The target is a nucleotidyltransferase from Leptospira.

Target sequence: MTFAQIQSALSAHKNEIIALGVEELYLFGSVLREENNLNSDVDILVKFRSGKKNFDNFMDLYFQLEEILNTKVDLLTEDSISDEFKNSIMAEVLHL

Starting minibinder: NNFTPAEIRAGQQEFAPSVRRYRREGKLTPYHLDVMIRIYIVFNGMEPTPELVERFRRFLLRQ

A model of the two together, with the target as the first chain:
């Protein structure tokens, strides 16, 4: 899937994603560089609204993203990565 | 951070209801069980070593 296809699919399911407490989603990694190949995971960084970051919301989002995109995802929260890595991501913000 | 055995047990008990829900929903393949375990461990600030992952797997297979 291209970046545009991923963005369109996520936008079509915006209400479901927001219902899980998501404030922002960011795409990063090979899909942004157009380097993704067969079986490449879609790399996604999530920011939850205050009080909404919990295991159930994260896993429900994980499964929802797999269904929406019909592919494996690598889903990370902002606090699970180093500041150095976060700053190095040239991610396009998917505003939902 | 390294956690005490009591903290590990508390995490396992907290995690089990979620696993049971996903099992009821038919979403608990071996692949996704491994994903969930690793994510839960990291969510609690622990390192997903092979030993800790296996401790969680053994606990959850009894659920």
């Amino acid at each position: 899937m291209t970046f545009a296809q991923i963005q369109s699919a996520l936008s079509a399911h915006k209400n479901e994603i927001i219902a899980l407490g998501v404030e922002e989603l960011y795409l990063f990694g090979s899909v942004l560089r157009e380097e993704n190949n067969l079986n490449s995971d879609v790399d996604i960084l999530v920011k939850f609204r205050s009080g909404k970051k919990n295991f159930d919301n994260f896993m429900d989002l994980y499964f929802q993203l797999e269904e929406i995109l019909n592919t494996k995802v690598d889903l990370l929260t902002e606090d699970s990565i180093s500041d150095e890595f976060k700053n190095s991501i040239m991610a396009e913000v998917l505003h939902l | 951070n390294n956690f005490t055995p009591a903290e590990i047990r508390a995490g396992q008990q907290e995690f089990a209801p979620s696993v049971r829900r996903y099992r009821r929903e038919g979403k608990l393949t071996p692949y996704h069980l491994d994903v969930m375990i690793r994510i839960y461990i990291v969510f609690n600030g622990m390192e997903p070593t092979p030993e800790l992952v296996e401790r969680f797997r053994r606990f959850l297979l009894r659920q």

All structures and outcomes here are computed predictions, and none has been tested in the lab.

When p.Met36Trp was introduced into the template (the best design so far, here the starting sequence), predicted binding declined sharply. In helix 2 of the binder, Met36 had nestled against the target's Phe55, Met59 and Phe63. With tryptophan there, the binder could not be placed reliably on the target. A bulky, rigid ring probably could not follow a surface that suited flexible methionine.

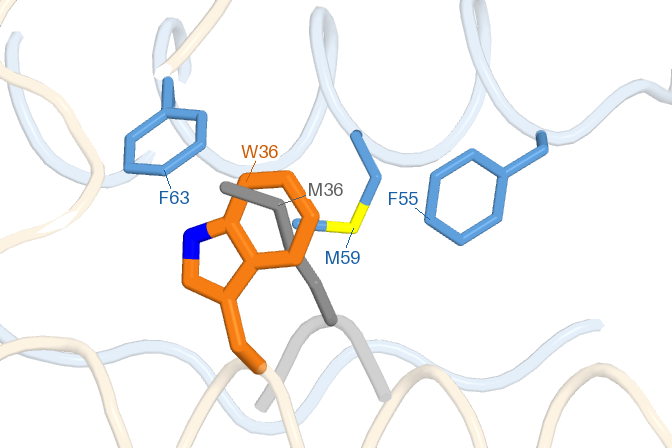
Close-up of p.Met36Trp, with the old side chain in gray, the new one in orange, and target Phe55, Met59 and Phe63 in blue. In every panel, a dashed line is a polar contact in that particular model; the text follows the consensus of the predictions, so the two can differ.

The predicted effect of p.Ile39Thr, judged against the template, was an improvement, and this variant became the new template. Both side chains sat in helix 2 against target Phe55, Phe58 and Met59, so the contacts alone did not explain the gain. Threonine is branched like isoleucine but smaller, and may have fitted the space more comfortably.

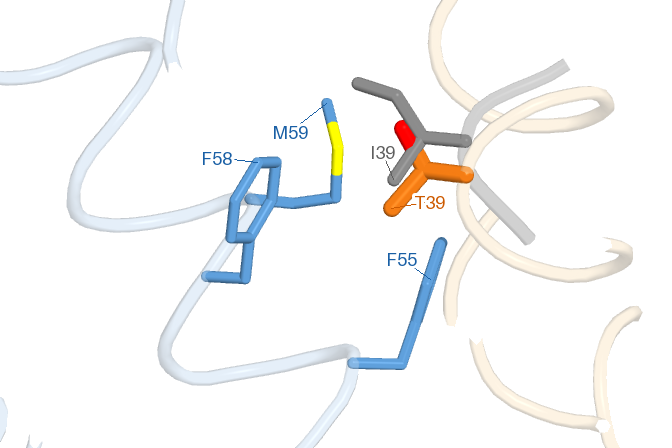
The p.Ile39Thr replacement beside target Phe55, Phe58 and Met59.

Introduced into the template, p.Met36Glu produced a large loss in computed binding. Glutamate still touched target Met59 but gave up Phe55 and Phe63. Elsewhere, binder Tyr22 lost its hydrogen bond to the backbone of target Asp60, and binder His32 stopped packing against target Glu66. Burying a carboxylate among nonpolar side chains is costly, so together with the tryptophan result, this suggested that the site needed both hydrophobicity and a suitable shape.

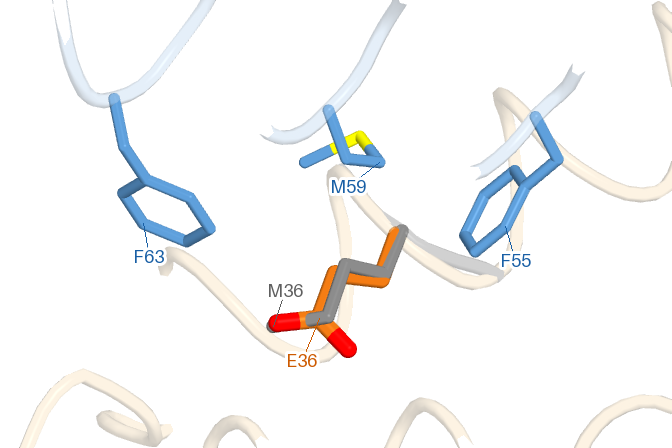
The p.Met36Glu replacement with target Phe55, Met59 and Phe63.

With p.Tyr22Asp included, the binder was expected to fall far short of the template. From helix 1, Tyr22 had rested on target Met59 and Phe63 while hydrogen bonding to the Asp60 side chain and the backbone of Asp56 and Asp60. The variant gave no dependable binding geometry. Aspartate removed the ring and would have brought a negative charge toward an acidic patch, and either change could have contributed.

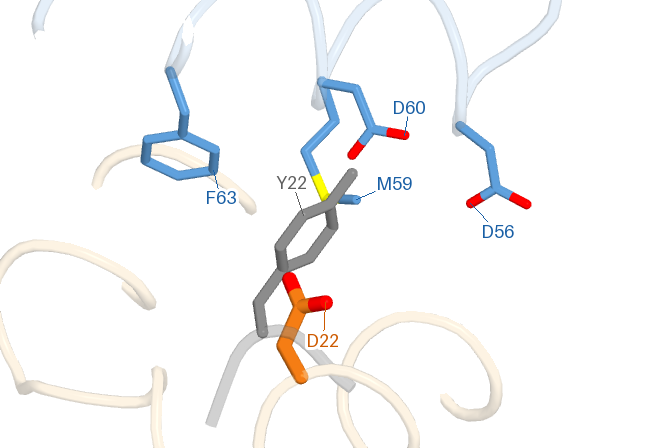
Close-up of p.Tyr22Asp with target Asp56, Met59, Asp60 and Phe63.

The p.Phe43Asn variant was predicted to associate less readily than the template. Phe43, in binder helix 2, had spread across target Lys53, Asn54, Phe55, Phe58 and Thr77, whereas asparagine only grazed the target's Thr77 and Ser80. A small polar side chain apparently could not cover this junction of loop and helix as the broad ring had.

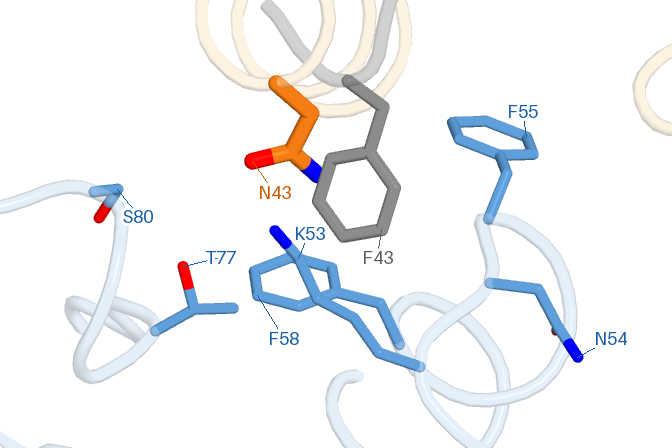
The p.Phe43Asn replacement with target Lys53, Asn54, Phe55, Phe58, Thr77 and Ser80.

The p.Gly11Val/p.Ile41Leu variant showed far better predicted binding, and both replacements joined Thr39 in the template. Neither binder position 11 in helix 1 nor position 41 in helix 2 made a lasting target contact before or after. The only change at the interface was that binder Tyr22 lost its hydrogen bond to the backbone of target Asp60, which did not explain the gain. Replacing a flexible glycine and adding a helix-friendly leucine may have steadied the binder's own fold, but neither was tried alone.

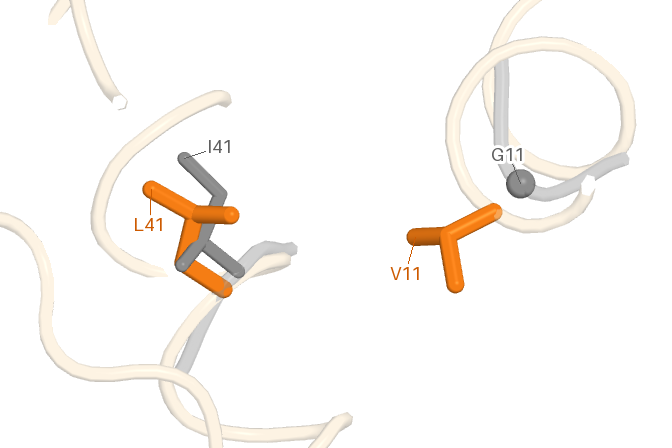
Close-up of p.Gly11Val/p.Ile41Leu, with no target residue near enough to draw.

When p.Tyr40Gln went into the template, modelled binding held steady, and the replacement was not kept. Glutamine leaned on target Phe55 from helix 2, as tyrosine had, and binder Tyr22 regained its hydrogen bond to the backbone of target Asp60. An aromatic ring therefore seemed dispensable at binder position 40.

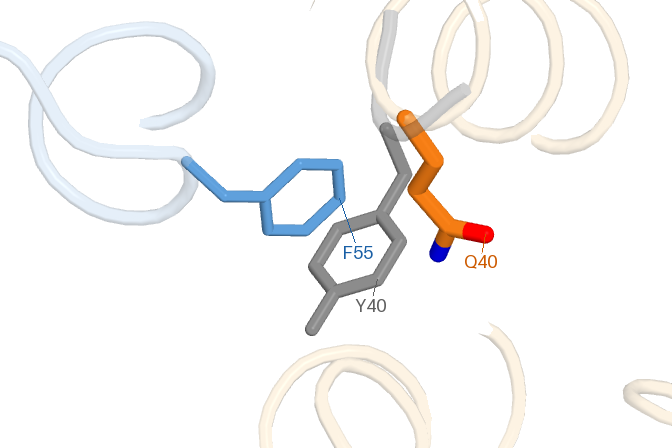
The p.Tyr40Gln replacement next to target Phe55.

The computed effect of p.Arg55Gln on binding was neutral, leaving the template as it was. The binder's Arg55 lay in helix 3, and neither it nor glutamine engaged the target consistently. That was probably why removing its positive charge mattered so little.

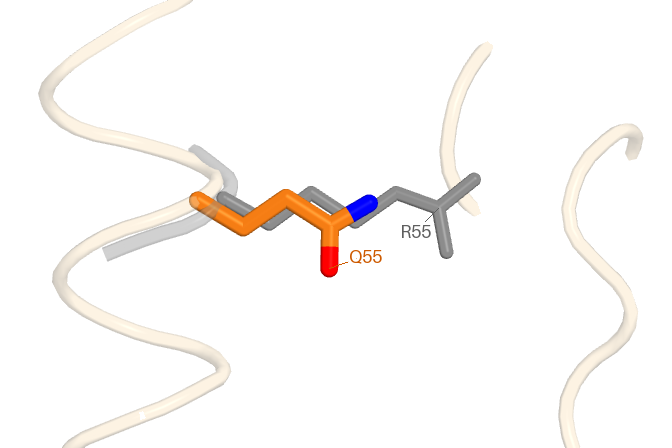
Close-up of p.Arg55Gln, with no target residue in drawing range.

Added to the template, p.His32Arg/p.Thr39Val produced no net change in predicted binding and was not carried forward. In helix 2, binder His32 had contacted target Tyr62, Phe63 and Glu66, with a hydrogen bond to Glu66. Arginine kept only Phe63 from that set but formed a salt bridge with target Glu67. Valine, close to threonine in shape, preserved the contacts with target Phe55, Phe58 and Met59.

The surroundings shifted too. Binder Tyr31 gained packing and a hydrogen bond with target Glu66, while binder Lys27 came off target Phe63. Binder Tyr22 left target Met59 and switched its backbone hydrogen bond from Asp56 to Asp60. These gains and losses may have cancelled, though the separate effects of the replacements remained unknown.

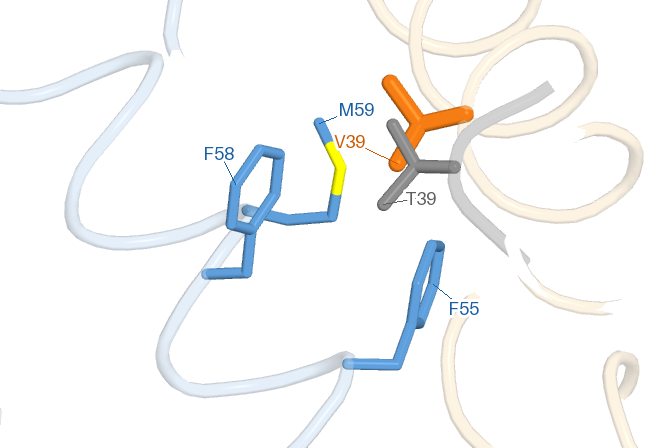
The p.Thr39Val replacement beside target Phe55, Phe58 and Met59.

With p.Val35Ala in place, the binder was expected to underperform the template. Valine had reached from helix 2 to target Met59 and Tyr62, but alanine kept no regular contact, presumably because its methyl group was too short to fill that space. Binder Glu25 also ended up near target Asp60, a pairing of like charges that may have added to the cost.

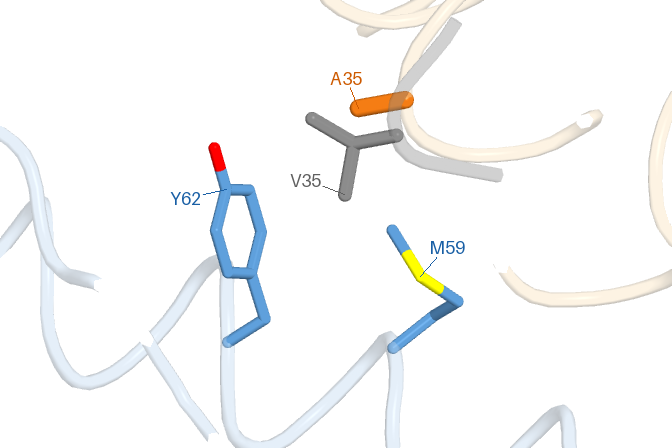
Close-up of p.Val35Ala with target Met59 and Tyr62.

The p.Tyr31Asp/p.His32Ile variant was modelled as associating less readily than the template. In helix 2, binder Tyr31 had lain against target Lys72, and aspartate made no persistent contact despite its complementary charge. Isoleucine at position 32 retained target Tyr62 and Phe63 but lost both the packing and the hydrogen bond with Glu66. Binder Val35 also came away from target Tyr62, and binder Thr39 from target Met59. The helix may have seated less snugly, but the loss could not be assigned to either replacement alone.

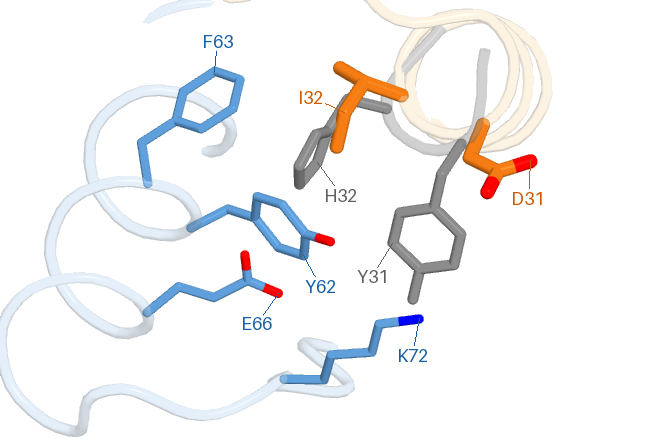
The p.Tyr31Asp/p.His32Ile replacements with target Tyr62, Phe63, Glu66 and Lys72.

The p.Tyr22Ser/p.Met36Trp variant showed much poorer predicted binding than the template. Serine merely brushed target Phe63, giving up tyrosine's contact with Met59 and its hydrogen bonds to Asp60 and the Asp56 backbone. Tryptophan reached target Met59 and Phe63 but missed Phe55, which methionine had touched. Because p.Met36Trp alone had fared very poorly in an earlier template, this result said little about the cost of serine itself.

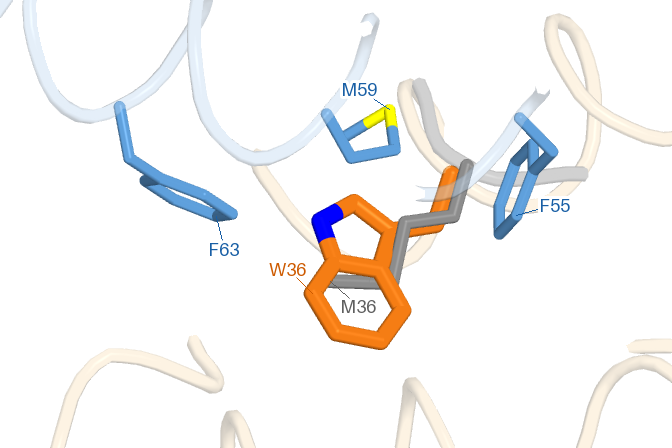
Close-up of p.Met36Trp with target Phe55, Met59 and Phe63.

When p.Phe43Val was introduced into the template, computed binding declined. The ring's contacts with target Lys53, Asn54, Phe55 and Phe58 disappeared, valine made no stable ones of its own, and binder Thr39 lost touch with target Met59. Since polar asparagine and nonpolar valine both fell short here, the likely requirement was the reach and flat surface of a large side chain.

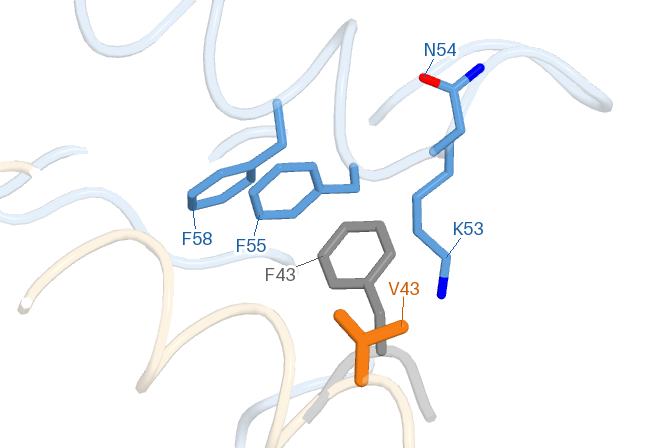
The p.Phe43Val replacement with target Lys53, Asn54, Phe55 and Phe58.

Judged against the template, the effect of p.Tyr22Glu/p.Met36His was a large reduction in predicted binding. Together, binder Tyr22 and Met36 had covered target Phe55, Met59 and Phe63, with the tyrosine also hydrogen bonding to Asp60 and the Asp56 backbone. The new complex was too uncertain for its contacts to be read. An acid near the target's aspartates and a polar ring on its hydrophobic patch were both plausible liabilities, though their shares could not be separated.

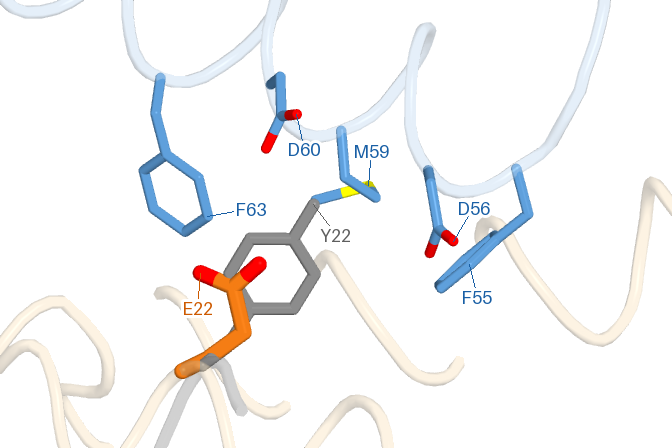
Close-up of p.Tyr22Glu with target Phe55, Asp56, Met59, Asp60 and Phe63.

Carrying p.Tyr22Phe/p.Tyr40Phe, the binder was expected to track the template closely, and neither replacement was adopted. Without the hydroxyl, binder Phe22 lost the hydrogen bonds to target Asp56 and Asp60, but it stayed on Met59 and Phe63 and also rested against Asp60. Binder Phe40 kept its contact with target Phe55, while binder Glu25 came close to the like-charged target Asp60. The preserved ring packing seemed sufficient to maintain the interface.

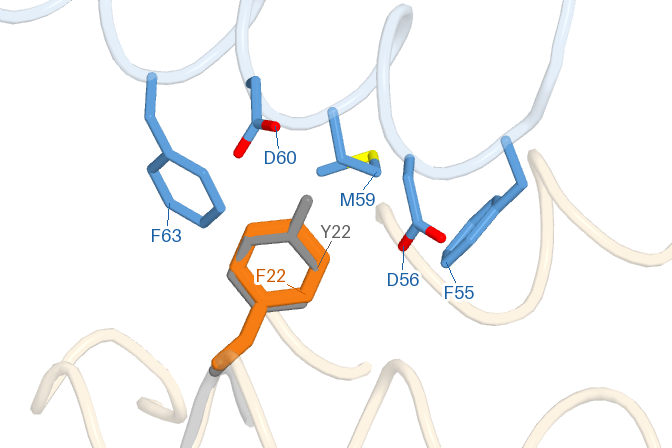
The p.Tyr22Phe replacement among target Phe55, Asp56, Met59, Asp60 and Phe63.

The p.Arg55Glu variant was predicted to associate about as readily as the template, which stayed unchanged. Like arginine and glutamine at this helix 3 position, glutamate had no consistent partner on the target. Even a charge reversal appeared to be tolerated away from the interface.

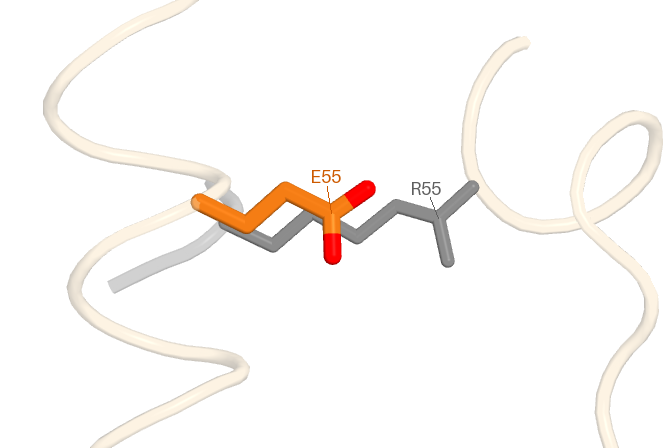
Close-up of p.Arg55Glu, with no target residue close enough to show.

The p.Tyr22Phe variant showed essentially unchanged predicted binding and did not replace the template. Phenylalanine again lay against target Met59, Asp60 and Phe63 without tyrosine's hydrogen bonds, and binder Glu25 again approached target Asp60. Set beside the aspartate result, this suggested that the ring mattered more than the hydroxyl. Hydrogen bonds at an interface often add little, because both partners must give up bonds to water to form them.

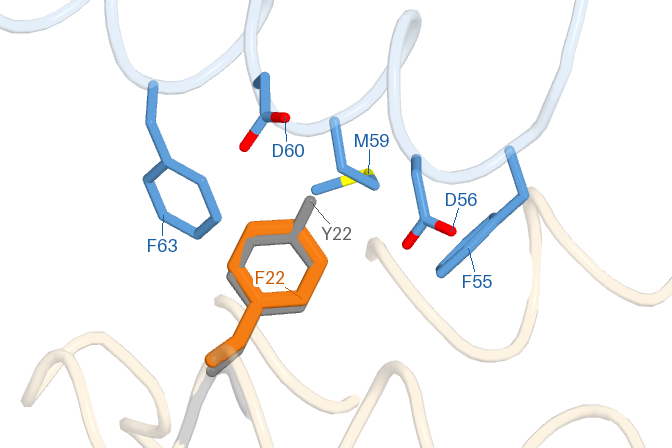
Close-up of p.Tyr22Phe with target Phe55, Asp56, Met59, Asp60 and Phe63.

The best design overall carried p.Gly11Val/p.Ile39Thr/p.Ile41Leu. It was predicted to bind far better than the starting minibinder, and its interface was modelled with confidence.

Final sequence: NNFTPAEIRAVQQEFAPSVRRYRREGKLTPYHLDVMIRTYLVFNGMEPTPELVERFRRFLLRQ

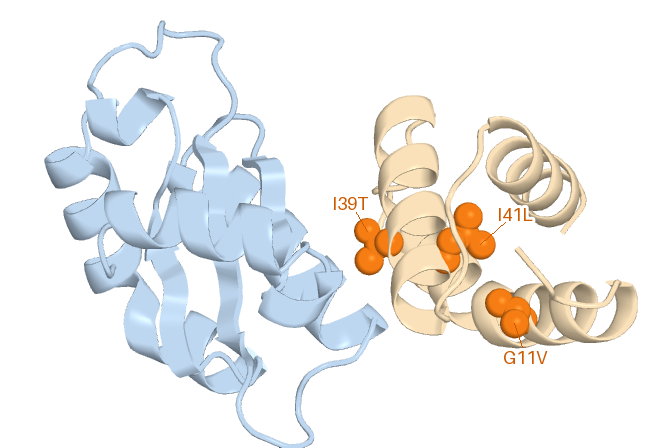
The whole final complex, with the target in pale blue, the binder in pale orange, and the side chains changed by p.Gly11Val/p.Ile39Thr/p.Ile41Leu as orange spheres.

Against this target, the predictions favored a binder that covered the hydrophobic surface of Phe55, Phe58, Met59, Tyr62 and Phe63 with closely fitting side chains. On the binder, that meant an aromatic ring at position 22 (tyrosine or phenylalanine), a flexible nonpolar methionine at 36, a broad phenylalanine at 43, and valine over alanine at 35. Compact threonine was preferred to isoleucine at 39. Away from the interface, Val11 and Leu41 were strongly favored as a pair, possibly through their effect on the fold.

Around that core, the best model placed binder Phe15 and Ser18 on target Phe55, with Ser18 also hydrogen bonded to target Asp56 and binder Arg21 in a salt bridge with target Asp60, although those positions were never varied. Binder Tyr31 and His32 met target Lys72 and Glu66, respectively, and arginine at 32 was tolerated alongside Val39. Binder positions 40 and 55 accepted every replacement tried.

The predictions disfavored tryptophan or glutamate at binder position 36, aspartate at 22, the smaller side chains tried at 35 and 43, and the Asp31/Ile32 combination. Variants that replaced Tyr22 and Met36 together also fared very poorly, making these the binder residues to treat with the most care.